# A minibinder against a cupin barrel protein

The target is Cupin 2 conserved barrel domain protein.

Target sequence: MKKFELNDYIQEPKGKVAKRVIFKDDNVITFILNIAKRQSLPRHTHFGSTVLIKVIQGSANLNYDDKSIGISQDNLVQLDGPEEMSVDNLGEKTLVLYVTISPAPSDDKFTTDVDL

Starting binder sequence: GSSALEGLEFEIVKRGGQFYVVAYLPFLFFIIEIPISASKAARSRELAEEMERIHENGFDKEAFKAAFRELLEVLGDDIEPITRSFFESLIENN

Modelled complex:
């Protein structure tokens, strides 16, 4: 059993995005994605994996394929890996997403913290 | 130290008559597909192969950035502004 404090992974990005990995094994990877005010993620997919995204702080537009919805604190979204998605943080506060991806990618490059 | 650019790979594919630049960003778990004009496919492929060779030959980061910038110029208006800005940030901050 491992206990994590999510606040340890929440931070203001120095640039656009800060990714902080919480836990990874062969079955799952989970991380916090911190997105600066008024920044967007480009359209992308998550090949072969199921994605769960919980909004911890803030609100955003979630675009998926040809559709768009608003998401806000405590919303949980599920995406199939092939679904193309992007996220627009249109607000004036850091958007904080708790992201789980399963199965976990085998490449160790997926398990690193990132600052963009 | 290690650079996010070391994990970044590009591939040109054709599906149903449409060419795409496919970017693999393992550090964010992103696959980005950019539909491109057919006239850009050959040059985009040359640059993707050059970036692969740079990685294989001890990874000269400045040479990689230069090739990446040239790829963004070749893509021109085919790349969405948000995606262009994201890639430019990768270049500038790494």
């Amino acid at each position: 059993m491992k206990k994590f404090e999510l606040n340890d992974y929440i931070q203001e990005p120095k640039g656009k995005v800060a990714k902080r990995v919480i836990f990874k094994d062969d079955n799952v990877i989970t991380f916090i994605l911190n997105i600066a005010k008024r920044q967007s993620l480009p359209r992308h997919t998550h090949f072969g994996s199921t994605v769960l995204i919980k909004v911890i702080q803030g609100s955003a537009n979630l675009n998926y394929d040809d559709k768009s919805i608003g998401i806000s604190q405590d919303n949980l979204v599920q995406l199939d890996g092939p679904e193309e998605m992007s996220v627009d943080n249109l607000g004036e506060k850091t958007l904080v997403l708790y992201v789980t991806i399963s199965p976990a990618p085998s490449d160790d490059k997926f398990t690193t913290d990132v600052d963009l | 130290g290690s650079s996010a650019l070391e994990g970044l790979e590009f591939e040109i594919v054709k599906r149903g008559g449409q060419f795409y630049v496919v970017a693999y960003l393992p550090f964010l778990f992103f696959i980005i597909e950019i539909p491109i004009s057919a006239s850009k496919a050959a040059r985009s492929r040359e640059l993707a192969e050059e970036m692969e060779r740079i990685h294989e030959n001890g990874f000269d980061k400045e040479a990689f950035k230069a090739a990446f910038r040239e790829l963004l110029e070749v893509l021109g208006d085919d790349i969405e502004p948000i995606t262009r800005s994201f890639f430019e940030s990768l270049i500038e901050n790494n």

All structures and binding effects described here are inferred by computation, not observed in experiments.

## The binder strand and helix around target Pro42

The first variant mutates binder glutamate 6 to glutamine and phenylalanine 86 to alanine, and is predicted to bind worse than its parent, the starting design. Loop position 6 only grazes target Lys109 either way. In helix 3, Phe86 lies against target Pro42 and Leu116, whereas alanine reaches only the proline. Lost hydrophobic surface is the likely cost, though the mutations are not separated.

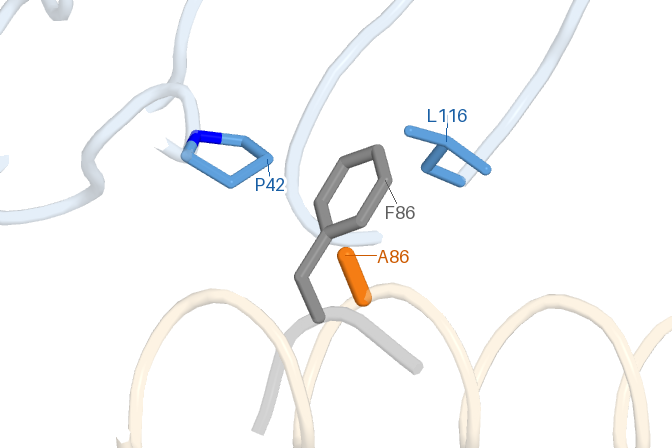
Phenylalanine 86 to alanine beside target Pro42 and Leu116, with the old side chain gray, the new one orange and target residues blue. In every panel, a dashed line is a polar contact in that particular model; the description keeps to bonds found in a majority of the models.

Mutating proline 26 to histidine and phenylalanine 30 to tryptophan is computed to be favorable. In strand 3, Trp30 keeps the contacts with target Leu41, Pro42 and His44 and adds a hydrogen bond to that histidine, which a phenyl ring cannot offer. Loop residue 26 keeps target Phe110 but leaves Lys109. The new bond is a plausible reason, but either mutation may contribute. This variant becomes the parent.

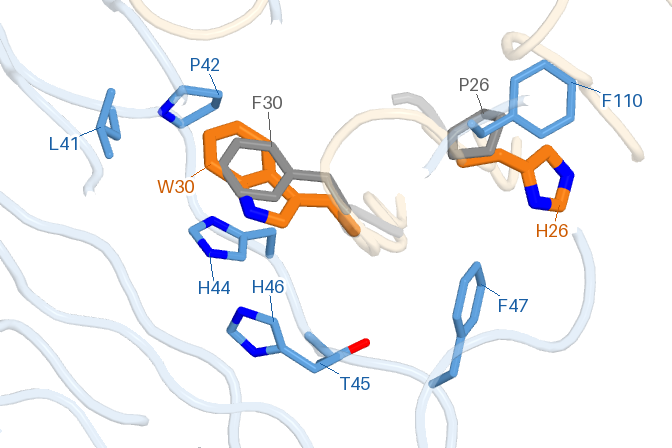
Phenylalanine 30 to tryptophan and proline 26 to histidine, with target Leu41, Pro42, His44 and Phe110.

Threonine 83 to valine, in helix 3, is predicted to be harmless but no help. Valine draws back from target Pro42, while binder Ile82 and Phe86 pick up target Leu41. These shifts may cancel, and the parent stays.

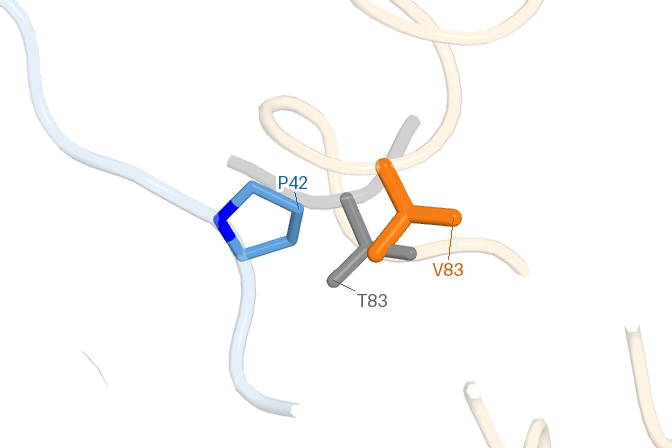
Threonine 83 to valine next to target Pro42.

With tryptophan 30 to glutamine and isoleucine 82 to asparagine, the modelled interface deteriorates. Gln30 still hydrogen-bonds to target His44 but gives up Leu41 and Pro42. In helix 3, Ile82 rests on target Ser40 and Pro42, while asparagine only brushes the serine. Both polar replacements uncover the same nonpolar patch, which probably explains the loss.

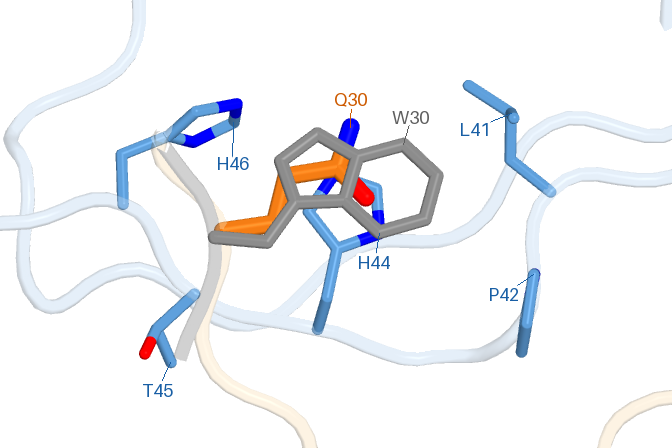
Tryptophan 30 to glutamine, with target Leu41, Pro42 and His44.

## The loop before strand 3 and the contacts at target Leu116

The variant with leucine 28 to phenylalanine and tryptophan 30 to threonine is predicted to bind far worse. The larger loop residue extends from target Leu116 to Lys19, Leu33 and Val114. Thr30 touches target His44 and His46 but loses Leu41, Pro42 and the hydrogen bond. The missing indole, a poorly accommodated Phe28, or both could be responsible.

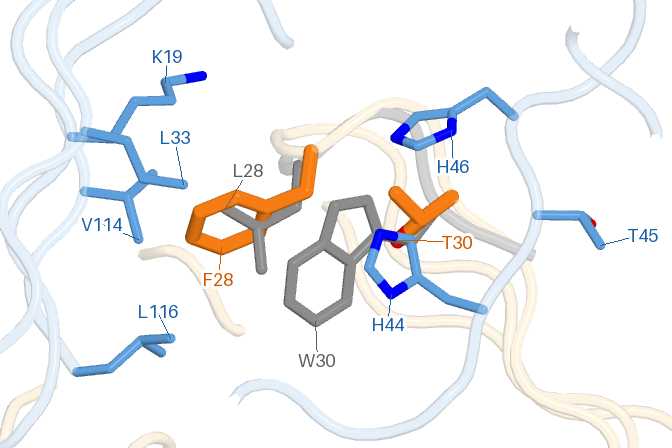
Tryptophan 30 to threonine and leucine 28 to phenylalanine, with target Lys19, Leu33, His44, His46, Val114 and Leu116.

Histidine 26 to glutamine with threonine 83 to phenylalanine is computed to be neutral. Gln26 adds target Phe47 and Lys109, Phe83 adds target Arg43, and binder Phe29 gains a backbone hydrogen bond to target Phe47. Binder Phe27 and Leu28, however, both leave target Leu116, perhaps offsetting the gains. Neither mutation is kept.

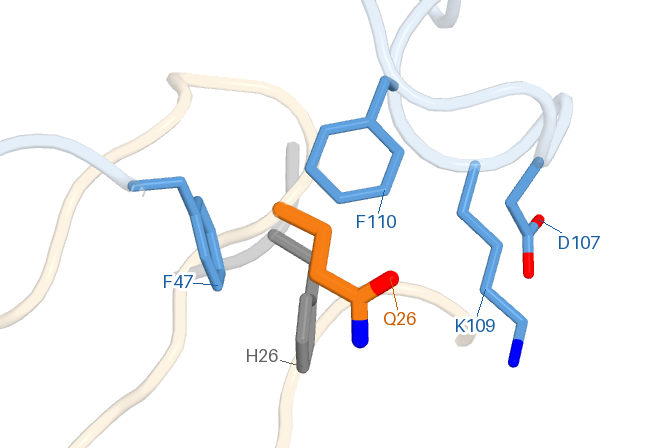
Histidine 26 to glutamine among target Phe47, Asp107, Lys109 and Phe110.

Changing phenylalanine 86 to leucine and serine 89 to methionine is predicted to be harmful. These helix 3 positions keep target Pro42 and Lys16, respectively, and both now reach target Leu116. Elsewhere, binder Tyr24 loses target Phe47 and binder Ile32 loses target His44. The contacts at the mutated sites do not explain the decline.

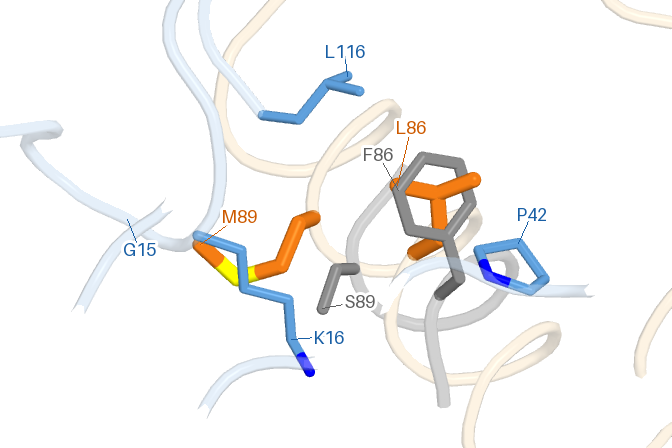
Phenylalanine 86 to leucine and serine 89 to methionine, with target Lys16, Pro42 and Leu116.

Pairing tryptophan 30 to threonine with leucine 90 to phenylalanine leaves predicted binding about the same, and the parent stands. Thr30 again loses target Leu41, Pro42 and the bond to His44, while position 90 in helix 3 stays on target Leu116. Losing the indole is therefore tolerable in some settings. Phe90 may compensate, or Phe28 may have caused much of the earlier penalty; the contacts do not settle it.

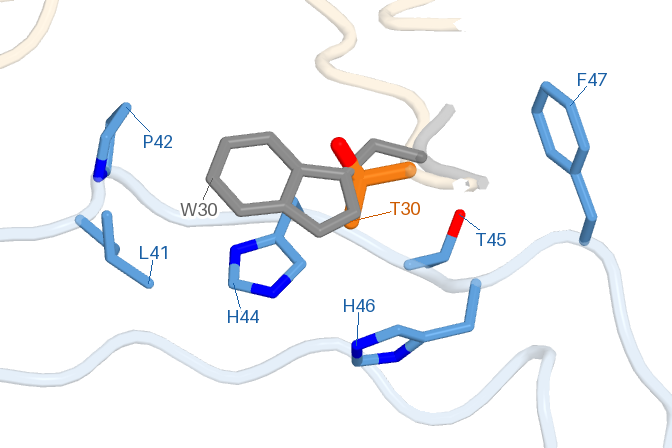
Tryptophan 30 to threonine, with target Leu41, Pro42, His44 and His46.

When leucine 90 is mutated to isoleucine, the modelled interface improves. Either isomer contacts target Leu116, so the visible differences lie elsewhere: binder His26 meets target Phe47, binder Leu28 meets target Lys19, and binder Phe29 forms a backbone hydrogen bond with target Phe47. Branching nearer the backbone may subtly reseat the binder. Ile90 is carried forward.

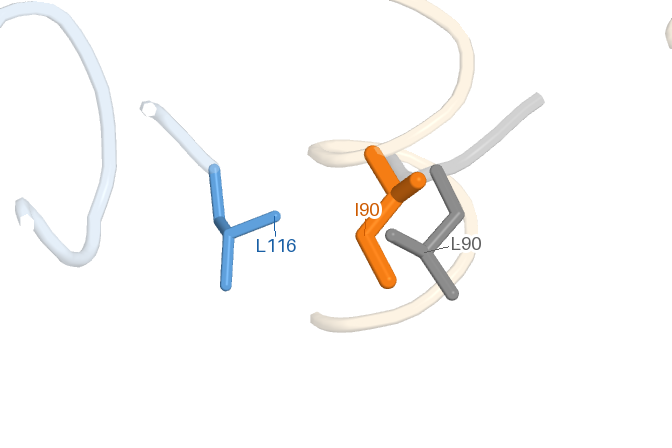
Leucine 90 to isoleucine against target Leu116.

## The binder's N-terminal loop and strand 3

Glycine 7 to valine together with tryptophan 30 to arginine is computed to be strongly unfavorable. In the parent, Gly7 skims target Phe110 and Trp30 covers target Leu41, Pro42 and His44. The variant cannot be placed reliably on the target, so its contacts are unknown. A charge on that largely nonpolar patch could be costly, as could losing glycine's flexibility in the loop.

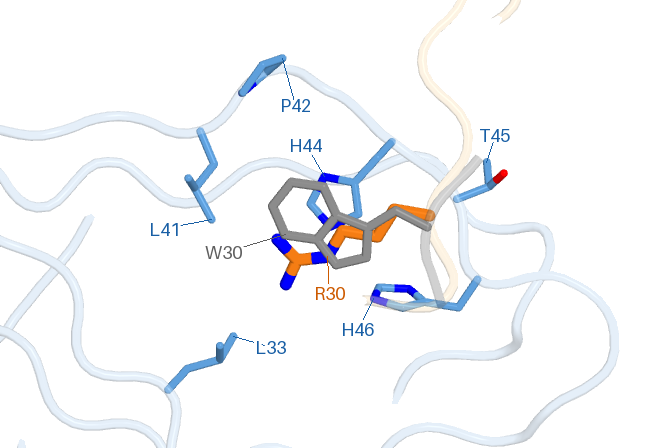
Tryptophan 30 to arginine, with target Leu33, Leu41, Pro42 and His44.

Serine 2 to proline with alanine 4 to leucine is predicted to be helpful. Position 2 has no lasting target contact in either form, and position 4 stays on target Val114. Farther off, binder Phe29 gains target His46 and Ser49, while binder Phe27 and Leu28 release target Leu116. Leucine may cover the valine more fully and proline may stiffen the loop, but their shares are unknown. Both enter the parent.

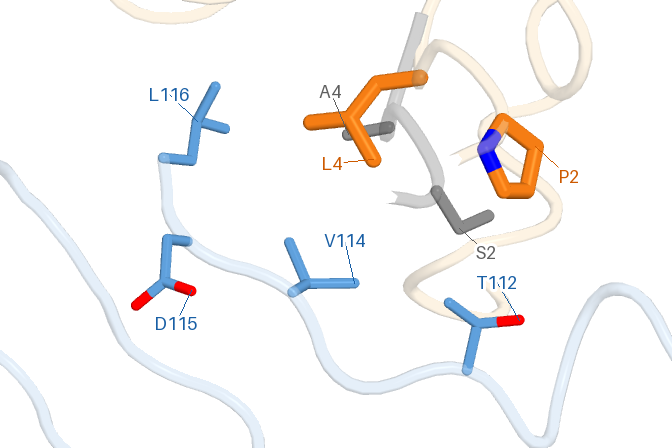
Alanine 4 to leucine and serine 2 to proline, near target Thr112, Val114, Asp115 and Leu116.

## Helix 3 against target Ser40 and Lys16

The single mutation of isoleucine 82 to phenylalanine gives a variant predicted to bind far worse. Ile82 fits against target Ser40, Leu41 and Pro42, but the ring retains only Ser40. Binder Phe86 also loses target Leu41, and binder Ser89 loses its hydrogen bond to target Lys16. This suggests that the bulky ring disturbs the seating of the helix.

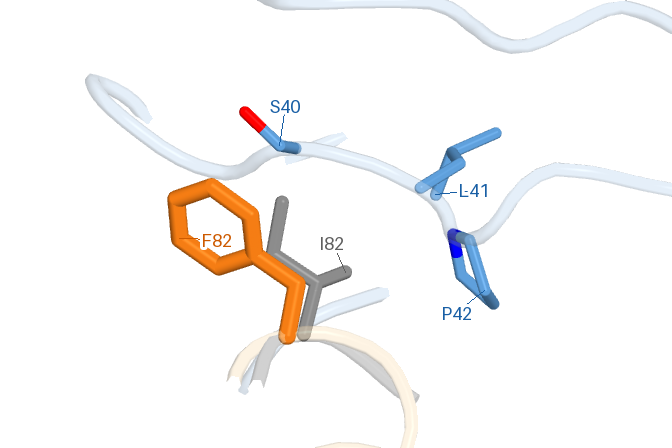
Isoleucine 82 to phenylalanine beside target Ser40, Leu41 and Pro42.

Isoleucine 31 to arginine plus phenylalanine 86 to tryptophan is computed to make little difference, and is not kept. Arg31 preserves the backbone hydrogen bond with target Thr45 and the contact with Phe47, plausibly using its aliphatic stem for the latter. Trp86 keeps its predecessor's partners and adds target Gln39 and a hydrogen bond to the Ser40 backbone. Binder Ser89 loses its bond to target Lys16, which may balance that gain.

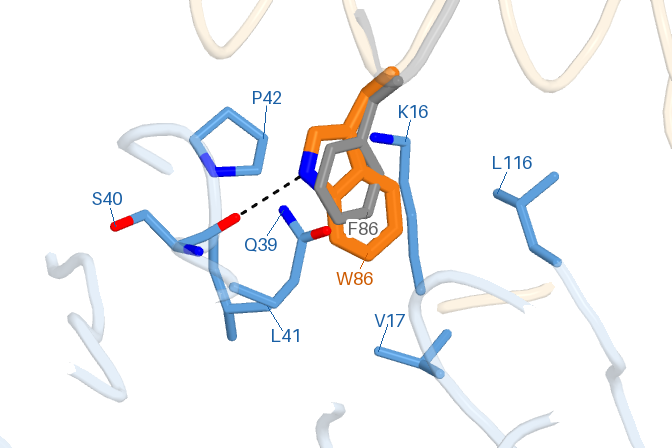
Phenylalanine 86 to tryptophan among target Lys16, Val17, Gln39, Ser40, Leu41, Pro42 and Leu116.

With isoleucine 31 to leucine and isoleucine 82 to glutamine, the modelled interface deteriorates. Leu31 holds target Thr45 and Phe47 as before. Gln82 keeps only target Ser40, and binder Phe86 comes away from target Lys16 and Val17. Lost nonpolar packing at position 82 seems the likelier cause, although it is not isolated.

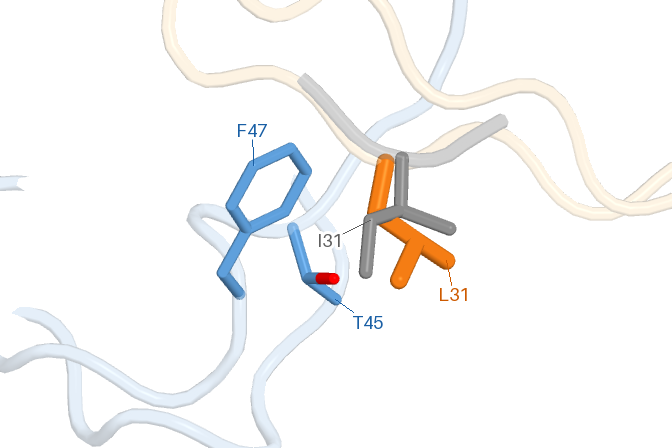
Isoleucine 31 to leucine, with target Thr45 and Phe47.

Serine 85 to aspartate is predicted to be harmless, with no gain, so serine stays. Ser85 in helix 3 hydrogen-bonds to target Lys16. A carboxylate could in principle form a salt bridge there, but Asp85 makes only glancing contact. The original bond apparently contributes little.

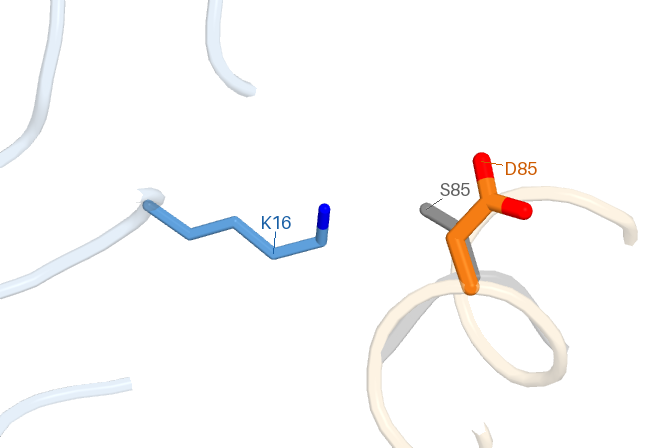
Serine 85 to aspartate near target Lys16.

## Strand 3 along the target's histidine-bearing loop

Mutating tryptophan 30 to asparagine is computed to be strongly unfavorable. Asn30 keeps a hydrogen bond to target His44 but cannot reach Leu41 or Pro42, and binder Tyr24 and His26 both lose target Phe47. With no accompanying mutation, this argues that the hydrogen bond alone is insufficient and that this parent relies on the indole's broad surface.

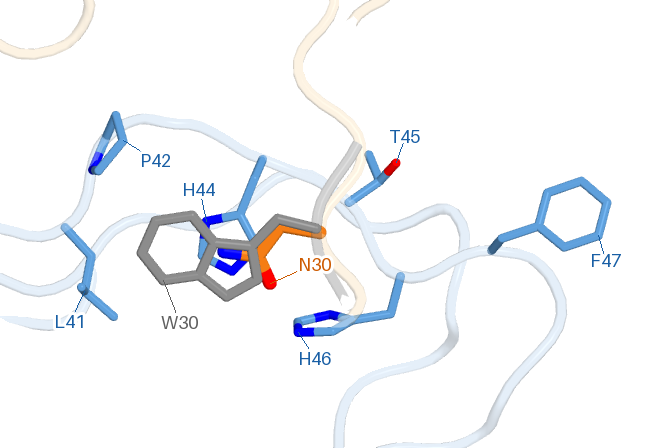
Tryptophan 30 to asparagine, with target Leu41, Pro42, His44 and Phe47.

A variant combining phenylalanine 29 to glycine and isoleucine 82 to threonine is predicted to bind worse. Binder Phe29 nestles among target His46, Phe47, Ser49, Ile101 and Pro105, whereas glycine makes only faint contacts nearby. Thr82, branched like isoleucine, keeps target Ser40, Leu41 and Pro42. The vacated aromatic site is the more probable cause, though threonine may share the cost.

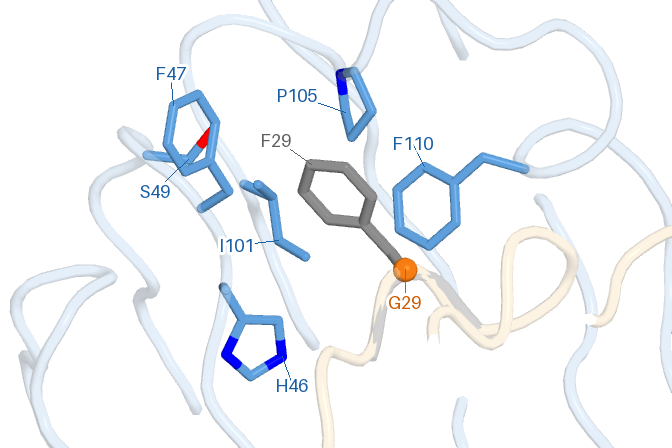
Phenylalanine 29 to glycine among target His46, Phe47, Ser49, Ile101 and Pro105.

Glutamate 6 to phenylalanine with isoleucine 32 to leucine is predicted to be harmful. Position 6 exchanges a marginal contact with target Lys109 for one with Phe110, and Leu32 adds target His44 to Pro42. Binder Phe29 shifts from target His46 and Ser49 toward the target's own Ile29 and Phe31. The strand may sit differently, but the contacts give no clear explanation.

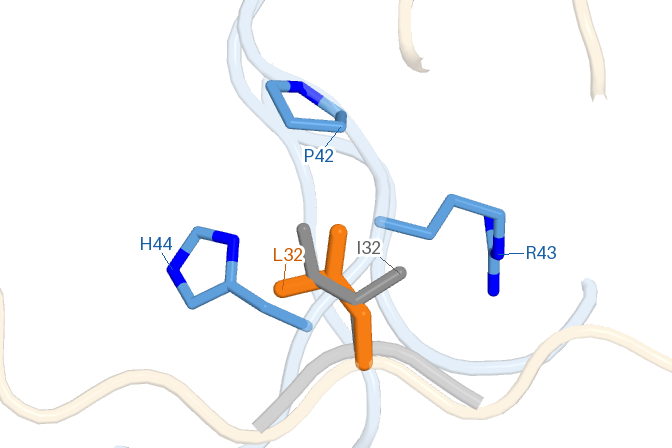
Isoleucine 32 to leucine beside target Pro42, Arg43 and His44.

## The whole interface

The best design carries serine 2 to proline, alanine 4 to leucine, proline 26 to histidine, phenylalanine 30 to tryptophan and leucine 90 to isoleucine. It is predicted to bind far better than the start, and its interface is modelled with confidence.

Final binder sequence: GPSLLEGLEFEIVKRGGQFYVVAYLHFLFWIIEIPISASKAARSRELAEEMERIHENGFDKEAFKAAFRELLEVLGDDIEPITRSFFESIIENN

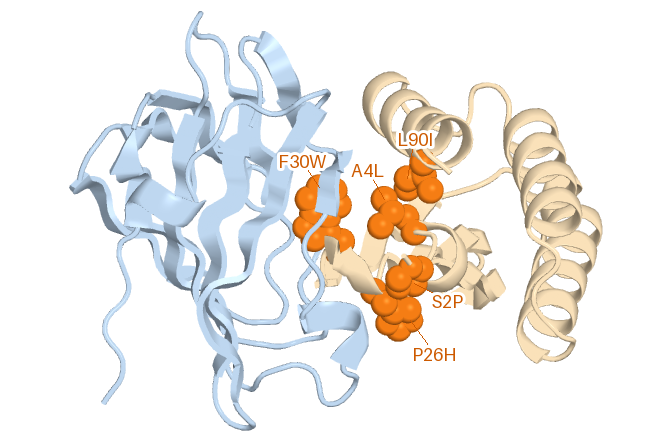
The final complex, with the target pale blue, the binder pale orange and side chains that differ from the start as orange spheres.

The predictions favor a binder strand that runs along the target loop from Pro42 to Phe47, with a backbone hydrogen bond from binder position 31 to target Thr45. That bond survives different side chains, while the preceding positions do best with aromatics: phenylalanine at 29, reaching target Ile101 and Pro105, and tryptophan at 30, covering target Leu41 and Pro42 while bonding to His44.

On helix 3, they favor a compact, branched hydrophobe at 82, an aromatic ring at 86, and isoleucine at 90 against target Leu116. At the binder's N terminus, leucine at 4 against target Val114 is favored in combination with proline at 2.

They argue against a bulky ring at 82 and, less cleanly, against polar residues there or glycine at 29. Small polar or charged residues at 30 are risky, although threonine is tolerated alongside Phe90. The replacements tried at 83 and 85 bring no predicted benefit, and simply touching more of the target is no guarantee of better modelled binding.